The target is a universal stress protein from an unclassified Cycloclasticus, possibly a single domain of it.

Target sequence: MTNYRHILVALDLGEQSALILNKAHQIAQQNQAKLSIIHIIEPLIESSYLAFDGSIATDILPLQDEIEATANTKLRKLAASISLPEENLLIEFGRPSEQIHQLSEKIPCDLIVMGSHGRHGLALLLGSTANAIMHGVSCDVLAVRVGE

Starting nanobody, numbered sequentially along the chain: QVQLVESGGGLVQAGGSLRLSCAASGRTFSNAVMGWFRQAPGKEREFVAAINGLLDSTYYADSVKGRFTISRDNAKNTVYLQMNSLKPEDTAVYYCAALLIPSSRARRPSLYDYWGQGTQVTVSS

Structure prediction before any mutation:
Amino acid sequence: MTNYRHILVALDLGEQSALILNKAHQIAQQNQAKLSIIHIIEPLIESSYLAFDGSIATDILPLQDEIEATANTKLRKLAASISLPEENLLIEFGRPSEQIHQLSEKIPCDLIVMGSHGRHGLALLLGSTANAIMHGVSCDVLAVRVGE
Amino acid sequence: QVQLVESGGGLVQAGGSLRLSCAASGRTFSNAVMGWFRQAPGKEREFVAAINGLLDSTYYADSVKGRFTISRDNAKNTVYLQMNSLKPEDTAVYYCAALLIPSSRARRPSLYDYWGQGTQVTVSS
């Protein structure tokens, strides 16, 4: 009998995020598992090349800060709706497929929950599904069907 | 109510060492990012070092790499900054900060949720 101990749910903070989160939360409660929420922010500029150009930084940094603040607020609101502690939330920066994959390897988990669609949905694994499966990663994946 | 209280600042000769402490209260920060920032007169607040409690990783500004070490004691809810080989340009007010949601890129002050009041470090030549 497999009992999940730690479930990661990937949310793009779109309109279907509450549905996906509620499903992950239900599974976590049924398994008495720890639940963590992952959100990936795609940066507006490739970081290493242009990070310090004053003119580009002046134009982009305030917009990037606003995107980060908005994501932070939305994530905390979702977590509060299920009384999830803020320490179980994770925000990373980069390409969603790469970052979710790397985080699933660094954070001990046995289930990843995502939507069937969206920026943090199942399509992220099509390019990296072989990487997770062929390299013997033992984390299960559950796609929550979401409507369009 | 969350508070971060820095201590251990003071006057030190160039080449000397200091150890800063940041005692946190009001909640645990075991998974949080804990960071140190500094601000010299007339300058912007700048990143010094951070430790990510969830990923157990540390980050340093280039100007302090090899000289400063960040560490934490979760039992005491305290973060430390060991500052060795101090230079006059290290003179600043040092601030402890906490970011509740772990991130691998916690270098910007605007990301941090809580701030201490600061402790003065002065390095004489």

All structures and effects described here come from computational prediction, and none has been measured.

The S110T substitution in CDR3 of the nanobody is predicted to be neutral. Ser110 has no stable contact with the target, and the threonine that replaces it only grazes the target's Asp65. Elsewhere, the binder's Arg108 comes to rest against Gln64, while its Leu100 loses contact with Glu86. An extra methyl group at the margin of the interface appears to offer little, and the starting design remains the parent sequence.

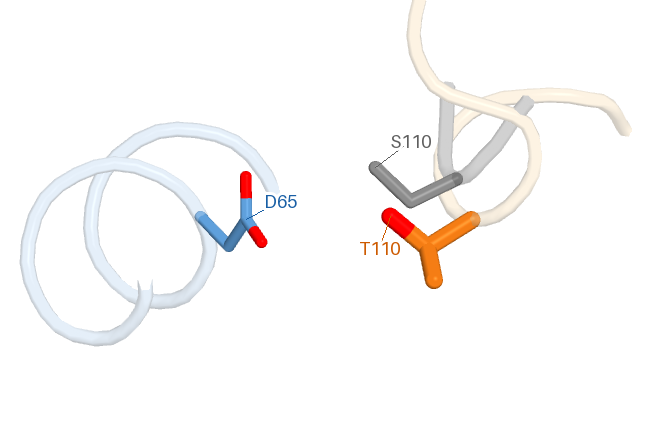
S110T is shown near Asp65, with the old side chain in gray, the new one in orange and the target in blue. The close-ups each come from a single predicted structure, whose polar contacts are dashed; some don't hold up in repeat predictions, and the text doesn't count them.

The double mutant R108V/D113W is expected to reduce affinity. In the parent sequence, both CDR3 residues form salt bridges with helical parts of the target, Arg108 with Asp65 and Glu68, and Asp113 with Arg76. Valine and tryptophan are uncharged and cannot replace these pairings, and the mutant has no reliably modelled binding mode. Loss of charge complementarity is a likely cause, although the effect cannot be assigned to either position alone. Both substitutions are discarded.

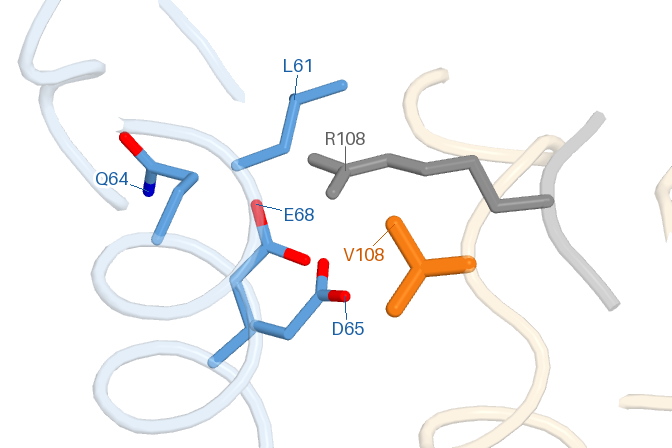
R108V is shown with the target's Leu61, Gln64, Asp65 and Glu68.

With L100F, predicted binding is weaker. The binder's Leu100, in CDR3, lies against Glu86 in a target loop, whereas the phenylalanine mutant cannot be placed on the target with confidence. Both side chains are hydrophobic, which suggests that the size or rigidity of the aromatic ring is the obstacle. Leucine is retained.

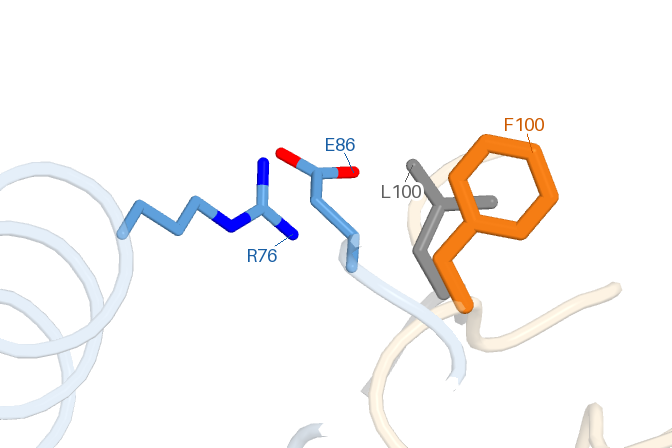
L100F is shown with the target's Arg76 and Glu86.

At the same position, L100R is predicted to be deleterious. Arginine might in principle pair with the target's Glu86, but no dependable complex emerges to support such an interaction. Its long, charged side chain may fit poorly where leucine packs, and the nearby Arg76 of the target could repel it. The parent sequence is unchanged.

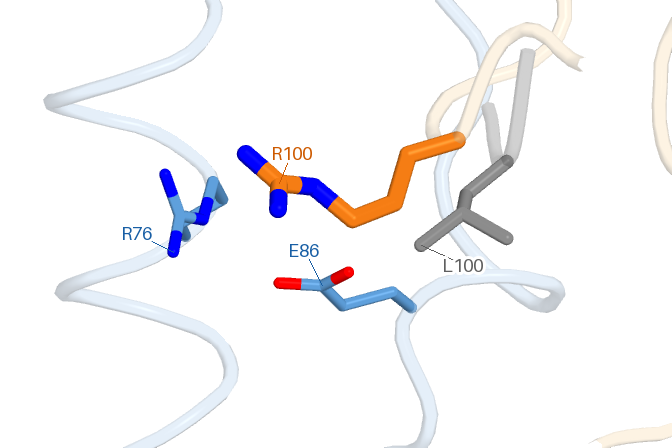
L100R is shown beside Arg76 and Glu86 of the target.

The I101V substitution is expected to enhance affinity. Ile101, in CDR3, packs between the target's helical Arg76 and the strand residues Leu89, Leu90 and Ile91. Valine keeps the contacts with Arg76, Leu89 and Ile91 and touches Glu86 in place of Leu90. The surrounding loop also adjusts: the binder's Ser103 gains a hydrogen bond to Glu68 and its Leu111 reaches Ala69, although Arg108 gives up its salt bridge with Glu68. Valine is likewise branched at the β-carbon but is one carbon smaller, which may let the loop settle more comfortably. This mutant becomes the parent sequence.

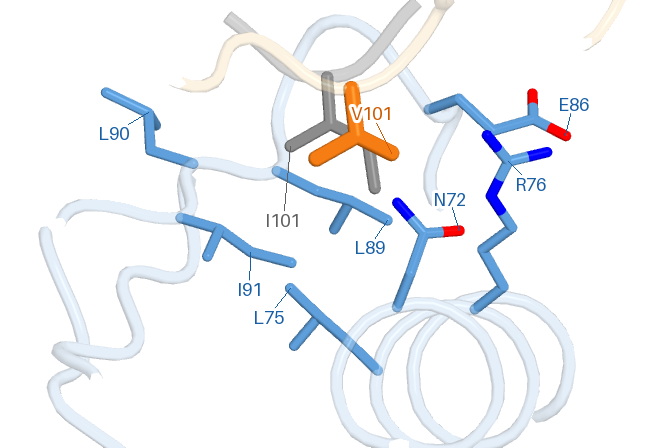
I101V is shown among the target's Asn72, Leu75, Arg76, Glu86, Leu89, Leu90 and Ile91.

For L100Y/S103H, predicted affinity is lower. The substitutions replace the leucine that rests on the target's Glu86 and the serine that hydrogen-bonds to Glu68, and the position of the resulting mutant is uncertain. Tyrosine could be enough to explain the decline, given the result with phenylalanine at position 100, but a contribution from histidine cannot be excluded. Neither is kept.

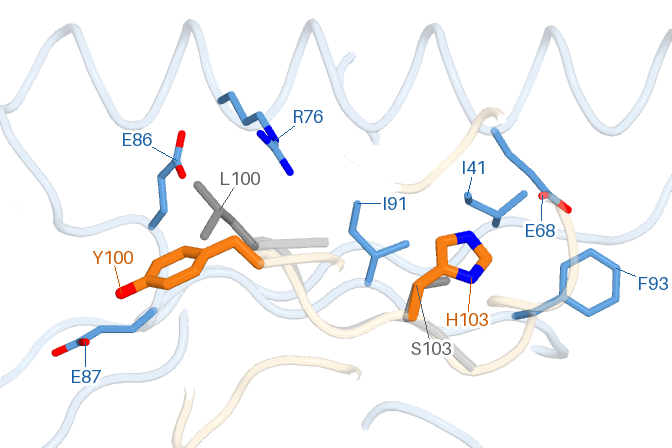
L100Y/S103H is shown with target residues including Glu68, Arg76, Glu86 and Ile91.

Predicted affinity decreases sharply with R27V in CDR1. Arg27 forms a salt bridge with the target's Glu86 in the starting design, yet it has no persistent contact in the current parent sequence, and the valine mutant yields no trustworthy complex. The contacts therefore do not explain the size of the loss. Arginine may provide longer-range attraction to the acidic target loop or support the conformation of CDR1, and it stays in place.

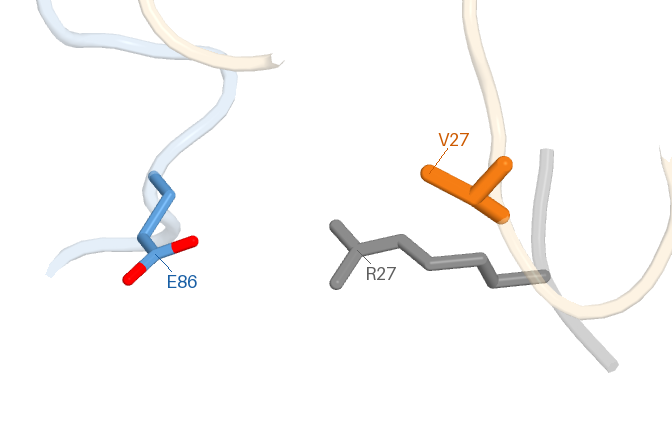
R27V is shown with the target's Glu86.

The L111H mutant has weaker predicted binding. Leu111, in CDR3, lies against Glu68 and Ala69 of the target, and with histidine the model does not settle on a convincing arrangement. A flat, polar imidazole is presumably a poor substitute for an aliphatic side chain that can cover alanine and the methylene groups of glutamate. The substitution is not carried forward.

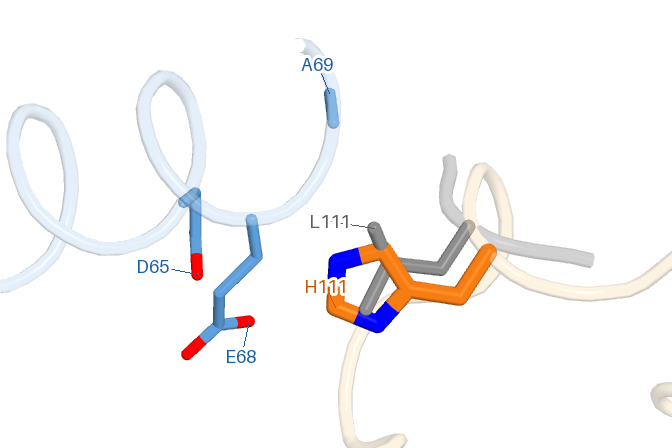
L111H is shown with the target's Asp65, Glu68 and Ala69.

The combination L54Q/S103F leaves predicted affinity essentially unchanged. In CDR2, Leu54 contacts the target's Leu90 and Ile107, whereas glutamine reaches only Leu90. In CDR3, phenylalanine trades the hydrogen bond between Ser103 and Glu68 for packing against Ile41, Glu68 and Ile91. There is thus room for a ring at position 103 in the model, but it is unclear whether the substitutions offset each other or are individually neutral. The parent sequence keeps leucine and serine.

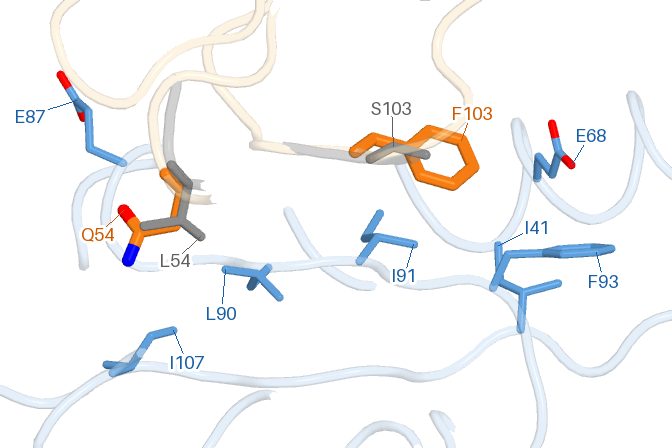
L54Q/S103F is shown with target residues including Ile41, Glu68, Leu90, Ile91 and Ile107.

With L99R in CDR3, predicted affinity increases. Leu99 makes only glancing contact with the target's Asn72 and Arg76, while arginine extends to form a salt bridge with Glu68. The gain plausibly comes from giving this acidic helix residue a positive partner at little cost in packing. In addition, the binder's Arg27 regains its salt bridge with Glu86, Leu55 packs against Lys106, and Ser103 hydrogen-bonds to the backbone of Ile91. L99R joins I101V in the parent sequence.

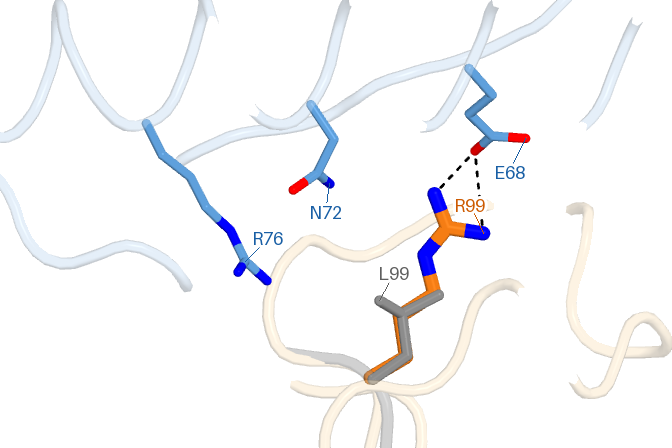
L99R is shown with the target's Glu68, Asn72 and Arg76.

The P102D substitution is predicted to be beneficial. Pro102, in CDR3, makes a main-chain hydrogen bond with the target's Ile91. Aspartate preserves it, adds a main-chain bond with Leu89 and packs against Leu90. Since proline lacks an amide hydrogen, the benefit probably arises from a backbone that pairs more fully with the target strand, rather than from the negative charge. The binder's Leu54 shifts from Leu90 to Asn88, Leu55 meets Leu90 and Val101 meets Asn72, while CDR1 loses the salt bridge from Arg27 to Glu86 and the hydrogen bond from Asn31 to the Glu87 backbone. Asp102 is carried forward.

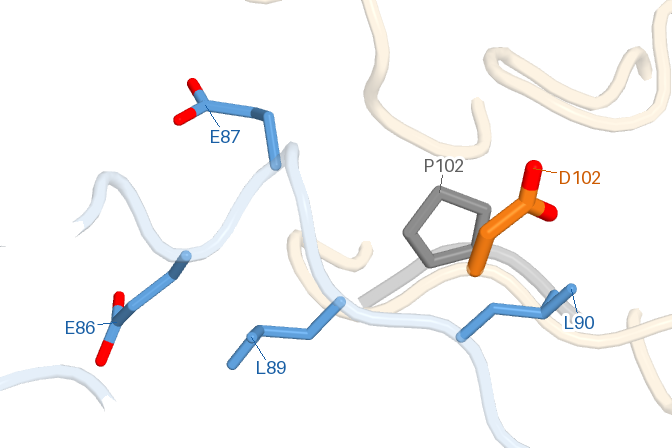
P102D is shown with the target's Glu86, Glu87, Leu89 and Leu90.

For V101L, predicted binding is much weaker. Leucine retains the contacts that valine makes with the target's Asn72, Arg76, Leu89 and Ile91 and also reaches Leu75. The binder's Leu55 gains contact with Leu103, and Leu54 leaves Asn88. These changes do not account for so large a decline. One interpretation is that the site prefers β-branched residues, which favor an extended backbone, and among them the smaller one. This fits the predicted advantage of valine over both isoleucine and leucine, and Val101 is retained.

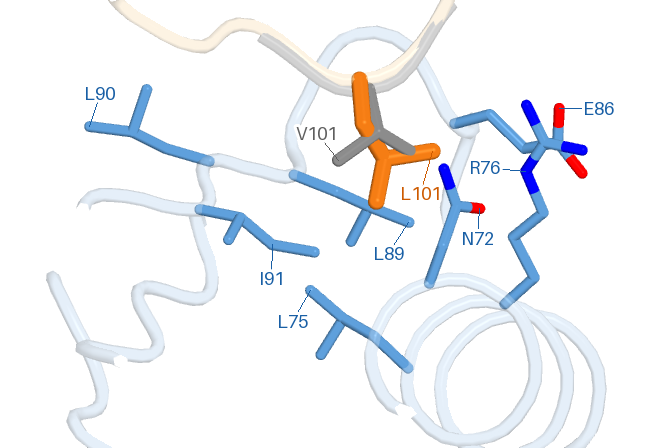
V101L is shown among the target's Asn72, Leu75, Arg76, Glu86, Leu89, Leu90 and Ile91.

The S104H substitution in CDR3 is expected to reduce affinity. Ser104 hydrogen-bonds to the target's Glu92 through both its backbone and its side chain. Histidine maintains these bonds and adds packing against the same residue, so the contacts offer no clear explanation. The larger ring may be harder to accommodate than a small hydroxyl group, and serine remains in the parent sequence.

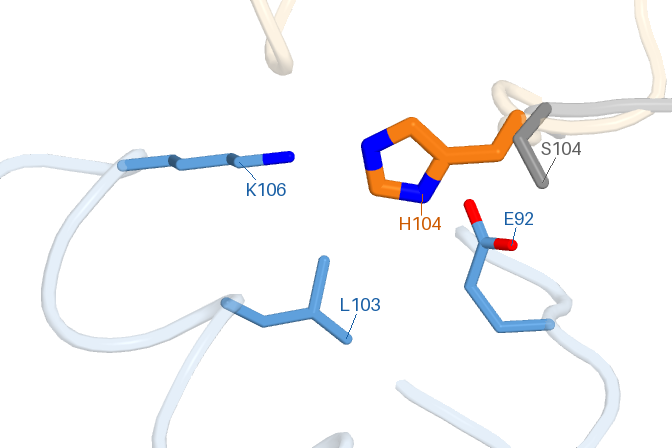
S104H is shown with the target's Glu92, Leu103 and Lys106.

Predicted affinity is higher for L100I/D102T. Like leucine, Ile100 packs against the target's Glu86 and Glu87, and Thr102 keeps the main-chain bonds with Leu89 and Ile91 as well as the contact with Leu90. The visible changes lie elsewhere. In CDR1, Arg27 recovers its salt bridge with Glu86, Thr28 rests on Glu87, and Asn31 exchanges packing on Glu87 for a hydrogen bond to its backbone. In CDR2, Leu54 and Leu55 lose contact with Asn88 and Leu90, respectively. Both new residues are β-branched and may stabilize the extended stretch of CDR3, and removing a negative charge near the acidic target loop may also help. Their contributions cannot be separated, and both enter the parent sequence.

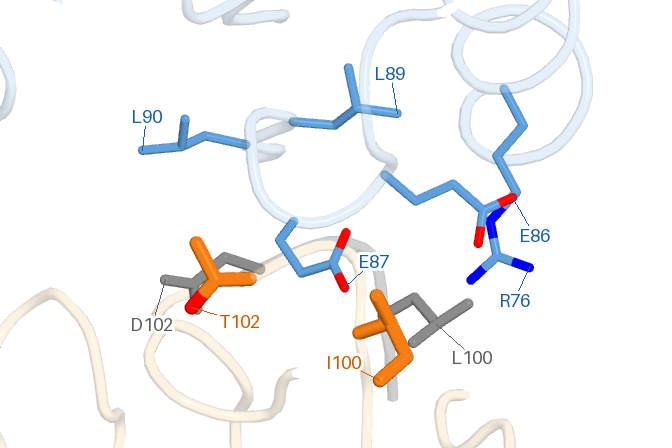
L100I/D102T is shown with the target's Arg76, Glu86, Glu87, Leu89 and Leu90.

With D113Q, predicted affinity decreases. The salt bridge between the binder's Asp113 and the target's Arg76 disappears, and the neutral glutamine merely brushes Asn72. Contacts are also lost from the binder's Arg27 to Glu87, Val101 to Leu90 and Leu111 to Glu68. The ion pair therefore seems to help position the wider interface, and aspartate is kept.

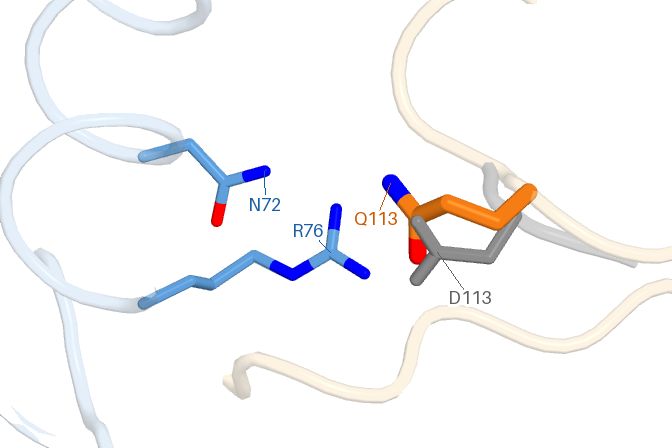
D113Q is shown with the target's Asn72 and Arg76.

The best design overall carries L99R/L100I/I101V/P102T relative to the starting nanobody. Its predicted binding is much stronger, and its interface is modelled with confidence.

Final sequence: QVQLVESGGGLVQAGGSLRLSCAASGRTFSNAVMGWFRQAPGKEREFVAAINGLLDSTYYADSVKGRFTISRDNAKNTVYLQMNSLKPEDTAVYYCAARIVTSSRARRPSLYDYWGQGTQVTVSS

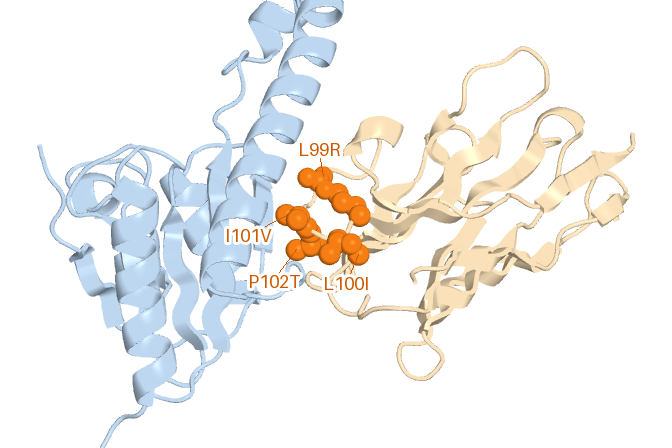
The final complex is shown with the target in pale blue, the binder in pale orange and the side chains that differ from the start as orange spheres.

Taken together, the predictions favor a binder whose CDR3 runs along the target strand from Leu89 to Phe93. The preferred residues are a compact aliphatic one at position 100, valine at 101, a residue with a free backbone amide, such as threonine, at 102, and serine at 104 to engage Glu92. Complementary charges surround this segment in the final model: the binder's Arg99, Arg105 and Arg108 meet the acidic patch of Asp65 and Glu68, Asp113 pairs with Arg76, and Arg27 with Glu86 and Glu87. Leucines at binder positions 54, 55 and 111 supply peripheral packing. The predictions disfavor aromatic residues or arginine at 100, leucine at 101, proline at 102, histidine at 104 or 111, and the neutral replacements tested at 27 and 113.